# Reshaping a minibinder against a Gnk2-homologous domain

The starting design is a 63-residue minibinder that sits against a Gnk2-homologous domain-containing protein from Pentapetalae plants. Every structure and binding effect here is a computer model's reasonable guess, and none is a measurement.

Target sequence: MSYLYSKTPITGFGSGSLGLSQNQAYGLALCRGDVKTTDCRACVAEAGTEIRKRCQLNKGAVIWYDYCLLKYSNLDFIGKIDNQNKFALYNVRNVSDPLYFNEKTKELLGKLAEEAYVSSKMFATGEMEIKESRKLYGLVQCTRDLSSADCKMCIDGAIGKLPRCCDGKEGGRVVGGSCNVRYEIYPFVNA

Starting binder: MKKLKISKNKKGVLPEVDLDGDEKIIVNTKYPEYAPLAFKVKDDKGKEKIVIIYPDGKIEIIE

Backbone model:
Amino acid sequence: MSYLYSKTPITGFGSGSLGLSQNQAYGLALCRGDVKTTDCRACVAEAGTEIRKRCQLNKGAVIWYDYCLLKYSNLDFIGKIDNQNKFALYNVRNVSDPLYFNEKTKELLGKLAEEAYVSSKMFATGEMEIKESRKLYGLVQCTRDLSSADCKMCIDGAIGKLPRCCDGKEGGRVVGGSCNVRYEIYPFVNA
Amino acid sequence: MKKLKISKNKKGVLPEVDLDGDEKIIVNTKYPEYAPLAFKVKDDKGKEKIVIIYPDGKIEIIE
């Protein structure tokens, strides 16, 4: 795990294994694509401390911070889409026009998905002007061990989860072991 | 039985979900600034519960 803490801040992503063949542990760390190296290093280091403190008896764990993800397992998950580890959070405030807002959210995140899966960072953010002089802000990202096709599949699946958690909410976030999506009515991305 | 554990640190709130003792999911999020933040969890009977995290750090669990 300490190898990931030193490697990840350089490019924003690191993966690896440690140990001998049958006793290997596999790990992966990803920083949000807009985060500076110093914040990435701090986030991954703190995530690593918390995961060691809280998950000593677990075969694997995923920890999501606002700026980074850390994942480990005794099973080789590198390069494989993770459909099991998903978590959703939402802003409890309701929008006045849910059907319109949900459609605009899907439109923005879908556009960002198309940009992200072909990019080297597998990361995209954007904003969209919507009615009543409001703005909608979005972010999508995949872990870079995935193929472009798997990244697209992961993000599309996460967008598809939004109606369950976040219908008509002013913000929503689906985090998973391989990708995450987020939307808010306020800016949350660094320039 | 799924075990939900919620704890706090300087960066926010850490909900934990223990999956059959083999894997654990932890999400650390900042304390919300604009409105309460919520998420759903399921108990071992399949019943959904809603956890709400308020800007002042208060945590509420409802069904």

The binder docks largely through backbone hydrogen bonds. Its third strand and flanking loops pair with target Lys59 through Trp64, while its fourth strand and the preceding loop follow target Tyr90 and Val92. Its first two strands reach Arg54 on a target helix.

## Threonine 29 to valine

Binder Thr29, in a loop, only grazes target Asp66, Leu89 and Arg173. What happens to binding with valine there?

Predicted binding increases, and this variant becomes the running best. Val29 packs against target Leu89, probably because a methyl suits that greasy neighbor better than a hydroxyl.

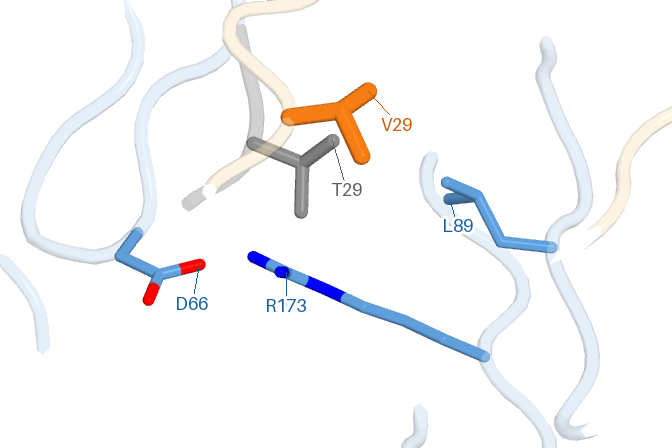
Threonine 29 to valine near target Asp66, Leu89 and Arg173, with the old side chain gray, the new one orange and target residues blue. These views use one predicted model apiece and draw its polar contacts as dashes; the text counts only contacts that most of the models share.

## Alanine 38 to arginine

Binder Ala38, in the fourth strand, rests on target Tyr90 and pairs with its backbone. Is the arginine variant worse at binding than the running best?

Yes, it is predicted to be far worse, and is dropped. The model cannot place the binder confidently, leaving no contacts to interpret. A long, charged side chain may fit poorly where the strands meet.

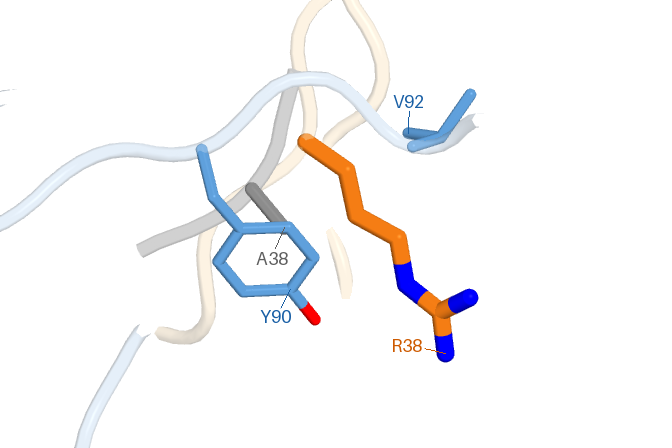
Alanine 38 to arginine beside target Tyr90 and Val92.

## Lysine 11 to arginine, glutamate 16 to arginine, glutamate 23 to serine, alanine 38 to lysine

Binder Lys11 and Glu16 form salt bridges with target Glu46 and Arg54 respectively, while Glu23 lies against target Gly60 and Ala38 against Tyr90. Is changing them enhancing, neutral or detrimental?

Detrimental to predicted affinity, so the running best stands. Arg11 keeps its bridge and Lys38 its backbone pairing, but Ser23 makes little contact and Arg16 leaves target Arg54. Like-charge repulsion there is one plausible culprit.

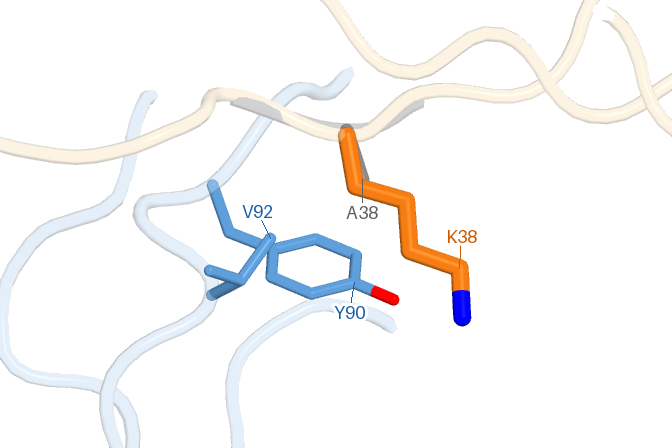
Alanine 38 to lysine beside target Tyr90 and Val92.

## Lysine 11 to glutamine, lysine 24 to isoleucine, valine 27 to lysine, alanine 35 to leucine

Binder Lys11 bridges to target Glu46, and Ala35 touches target Arg93. In the third strand, Lys24 hydrogen-bonds to the backbone of target Arg54, Gly60 and Val62, while Val27 packs on target Trp64 and Phe87. Any binding penalty?

Yes, a predicted penalty, and the variant is discarded. The binder docks differently, with Ile24 on target Leu89 and Lys27 pairing with target Ala88. Putting a charge against aromatic rings while removing Lys24's amine may undermine the original arrangement.

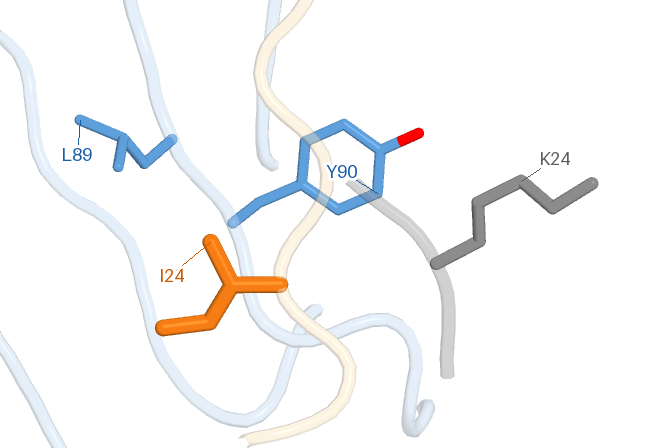
Lysine 24 to isoleucine near target Leu89 and Tyr90, with the old binder overlaid on the new pose.

## Glutamate 23 to histidine, lysine 24 to aspartate, isoleucine 25 to leucine, lysine 30 to serine

Binder Glu23 touches target Gly60, Lys24 reaches target Arg54's backbone, Ile25 packs on target Trp64 and Asn85, and Lys30 forms a salt bridge with target Asp66. How does binding respond?

Modelled binding decreases, so nothing carries forward. His23, Asp24 and Ser30 hydrogen-bond to target Ser73, Asn58 and Asp66 respectively, and Leu25 stays on Trp64. These contacts may not repay the lost salt bridge and the lost bond to Arg54's backbone.

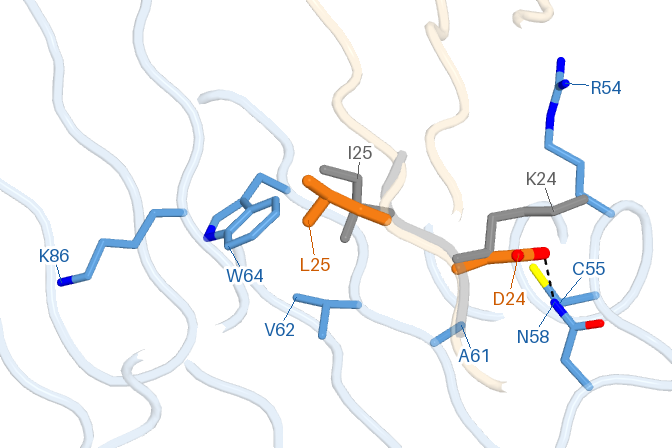
Lysine 24 to aspartate and isoleucine 25 to leucine, with target Arg54, Cys55, Asn58 and Trp64.

## Glutamate 23 to arginine, isoleucine 26 to leucine

In the binder's third strand, Glu23 lies on target Gly60, and Ile26 packs against target Arg54 and Ile63. Does this variant bind worse than the running best?

No, it is predicted to bind better and takes over. Arg23 hydrogen-bonds to target Ser73, Asn74 and the Lys59 backbone, while Leu26 adds packing on target Cys55. Arginine's reach or leucine's shape could explain the gain.

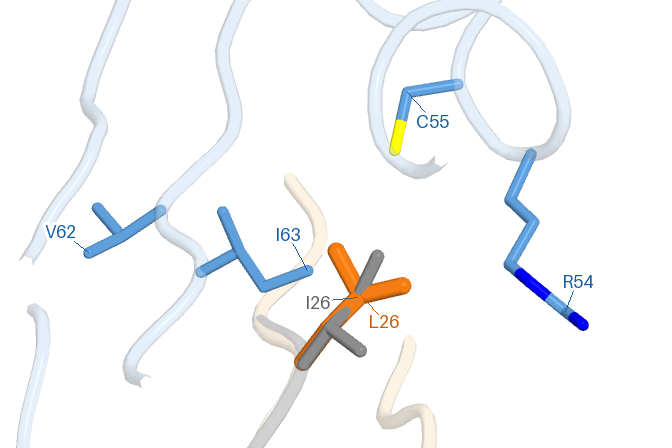
Isoleucine 26 to leucine among target Arg54, Cys55, Val62 and Ile63.

## Arginine 23 to histidine, lysine 24 to tryptophan, leucine 37 to glutamine

Binder Arg23 holds those new hydrogen bonds, Lys24 bonds to target Arg54's backbone, and Leu37 brushes target Tyr90 through Val92. Would these substitutions enhance affinity, harm it or leave it alone?

The predicted harm is large, and they are dropped. His23 trades arginine's hydrogen bonds for one to target Asn85. Trp24 keeps the strand pairing but loses Arg54, and Gln37 remains peripheral. Long hydrogen-bond donors seem to suit this end of the strand.

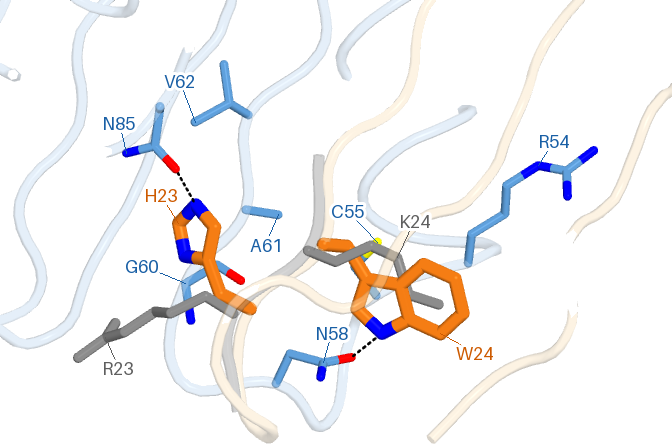
Lysine 24 to tryptophan and arginine 23 to histidine near target Arg54, Asn58, Gly60 and Asn85.

## Lysine 30 to aspartate, alanine 35 to glycine, phenylalanine 39 to asparagine, valine 41 to threonine

Binder Lys30 touches target Asp66 and Ala35 touches target Arg93. Phe39 covers target Phe87 and Leu89, with Val41 just reaching Phe87. Is there a binding cost?

Yes, the model predicts one, and the running best stays. Asp30 faces a like charge on target Asp66, while Gly35 and Thr41 make little or no contact. Asn39 bonds to target Ala88's backbone but gives up Leu89. Repulsion and lost hydrophobic packing may both contribute.

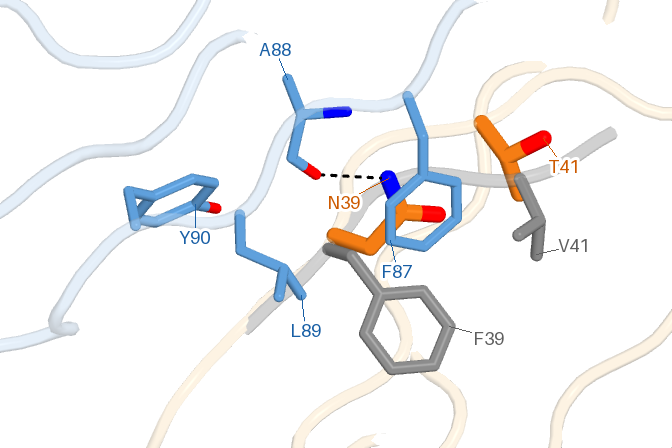
Phenylalanine 39 to asparagine and valine 41 to threonine along target Phe87, Ala88, Leu89 and Tyr90.

## Glutamate 16 to aspartate

Binder Glu16, in the second strand, packs against target Arg54 and forms a salt bridge with it. What does aspartate do to binding?

Predicted binding falls, so glutamate stays. Asp16 has no stable contact with the target. It keeps the charge but, being one methylene shorter, apparently cannot reach.

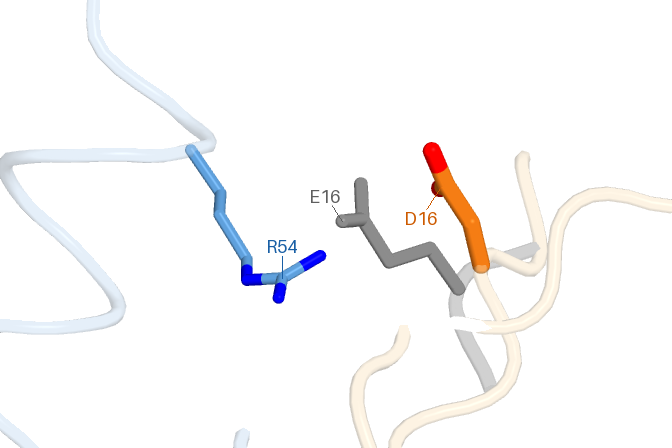
Glutamate 16 to aspartate beside target Arg54.

## Lysine 40 to tyrosine

Binder Lys40, in the fourth strand, skims target Ala88 and Arg164. Is the tyrosine variant weaker than the running best?

No, they are predicted to be comparable, and lysine stays. Tyr40 packs on target Tyr90, but that added contact brings no evident benefit.

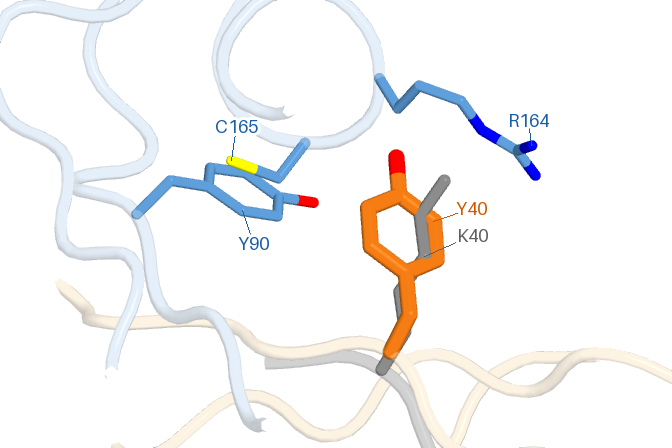
Lysine 40 to tyrosine near target Tyr90, Arg164 and Cys165.

## Aspartate 22 to alanine, alanine 38 to glutamate

Binder Asp22 packs on target Lys59 and makes backbone hydrogen bonds to it and Asn58. Ala38 rests on target Tyr90. Is this pair enhancing, neutral or detrimental?

Detrimental in the prediction, so neither is kept. Ala22 retains only the backbone pairing with Lys59, while Glu38 adds a hydrogen bond to Tyr90. Either could be responsible, though long residues of both charges have now fared poorly at position 38.

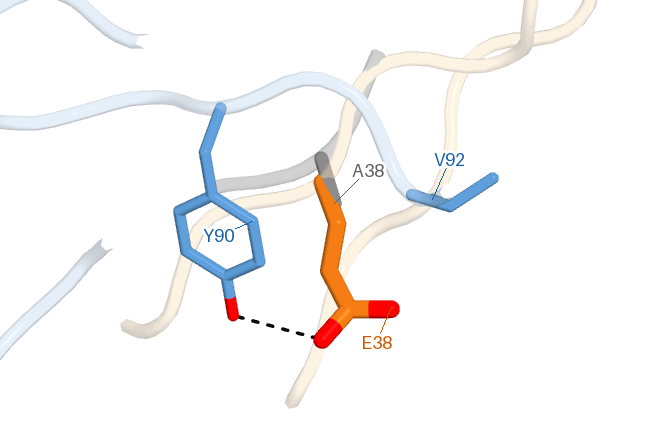
Alanine 38 to glutamate beside target Tyr90 and Val92.

## Serine 7 to threonine

Binder Ser7, in the first strand, hydrogen-bonds to target Arg54. Any binding penalty from threonine?

None; it is a predicted bonus, giving a new running best. Thr7 keeps the hydrogen bond and also packs on Arg54, presumably through its extra methyl. The gain comes despite binder Lys11 losing its bridge to target Glu46.

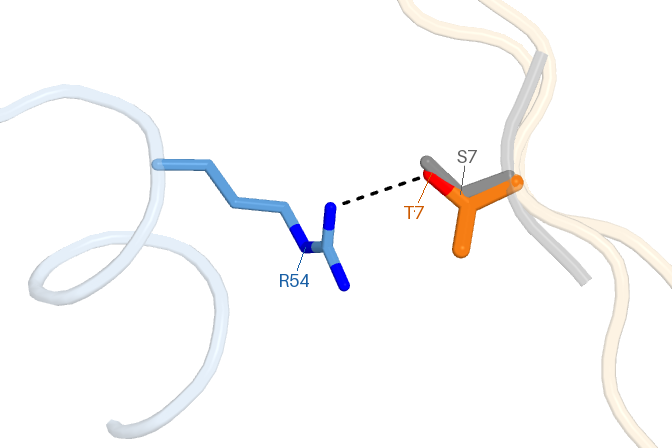
Serine 7 to threonine beside target Arg54.

## Leucine 19 to lysine, asparagine 28 to phenylalanine, tyrosine 34 to aspartate, lysine 40 to valine

Binder Leu19, Tyr34 and Lys40 lightly brush target Asn85, Arg93 and Tyr90 respectively. Asn28 pairs with target Trp64's backbone and packs on Tyr65. What happens to binding?

Computed binding increases, and all are carried forward. Lys19 hydrogen-bonds to target Asn85 and the Gln84 backbone, Asp34 forms a salt bridge with Arg93, and Val40 pairs with target Ala88 and packs on Tyr90. Phe28 keeps asparagine's contacts. Firming up loose edges probably helps, though no single substitution can take the credit.

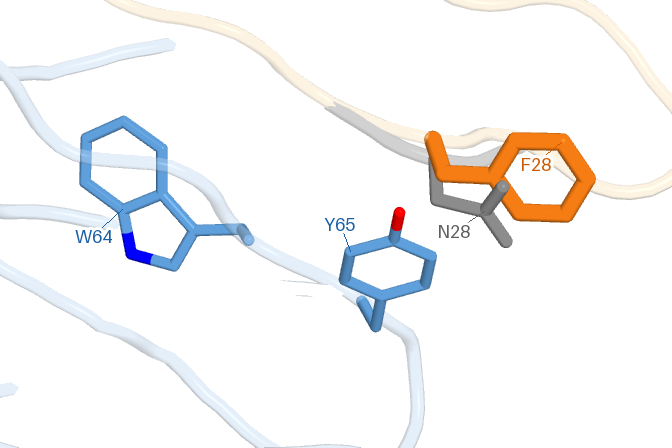
Asparagine 28 to phenylalanine beside target Trp64 and Tyr65.

## Leucine 14 to methionine, glutamate 16 to aspartate, phenylalanine 28 to tyrosine

Binder Leu14 and Glu16 both engage target Arg54, and Phe28 lies on target Tyr65. Is this variant worse at binding than the running best?

Yes, predicted binding is far worse, and it is set aside. Met14 extends to target Ile63 and Tyr65, and Tyr28 keeps the existing contacts, but Asp16 loses the salt bridge. That substitution already hurt alone, so it probably explains part of the drop.

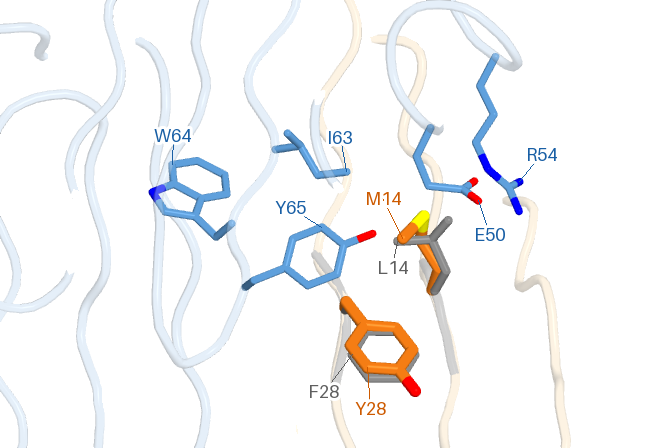
Phenylalanine 28 to tyrosine and leucine 14 to methionine near target Arg54, Ile63 and Tyr65.

## Isoleucine 25 to methionine, isoleucine 52 to leucine, aspartate 56 to asparagine

Binder Ile25 packs on target Trp64 and Asn85, while Ile52 and Asp56 have no lasting target contact. Is the effect on affinity enhancing, neutral or detrimental?

Enhancing, by prediction, so all are kept. Met25 also reaches target Lys86, Leu52 grazes target Val92, and Asn56 stays clear. Methionine's flexible reach is a plausible reason, but it is not tested alone.

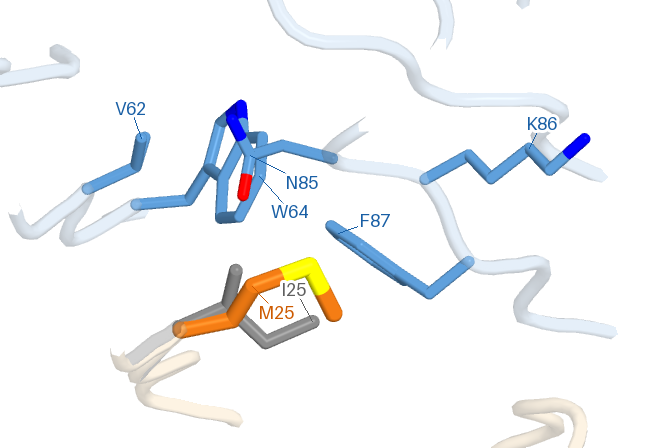
Isoleucine 25 to methionine near target Trp64, Asn85, Lys86 and Phe87.

## What this target wants

That last variant is the overall best, with a confidently modelled interface and predicted binding far better than the start.

Final binder: MKKLKITKNKKGVLPEVDKDGDRKMLVFVKYPEDAPLAFVVKDDKGKEKIVLIYPNGKIEIIE

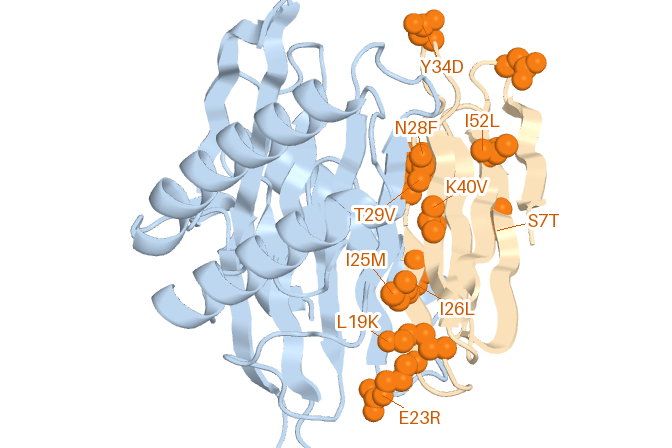
The final complex, with the target pale blue, the binder pale orange and side chains that differ from the start as orange spheres.

The predictions favor backbone pairing along target Lys59 to Trp64 and Ala88 to Val92. They favor hydrophobic side chains at binder positions 25 to 29 and 39, covering target Ile63, Trp64, Tyr65, Phe87 and Leu89. Target Arg54 is a hub, best served by threonine at binder position 7 and full-length glutamate at 16.

Around the edges, the favored binder has long hydrogen-bond donors in Lys19, Arg23 and Lys24, plus Asp34 opposite target Arg93, although these were only tested in combinations. The predictions argue against shortening or reversing the charge of binder Glu16, and against long, charged replacements for Ala38. More tentatively, they disfavor replacing Lys24, putting polar residues at 27 or 39, and setting an acid against target Asp66.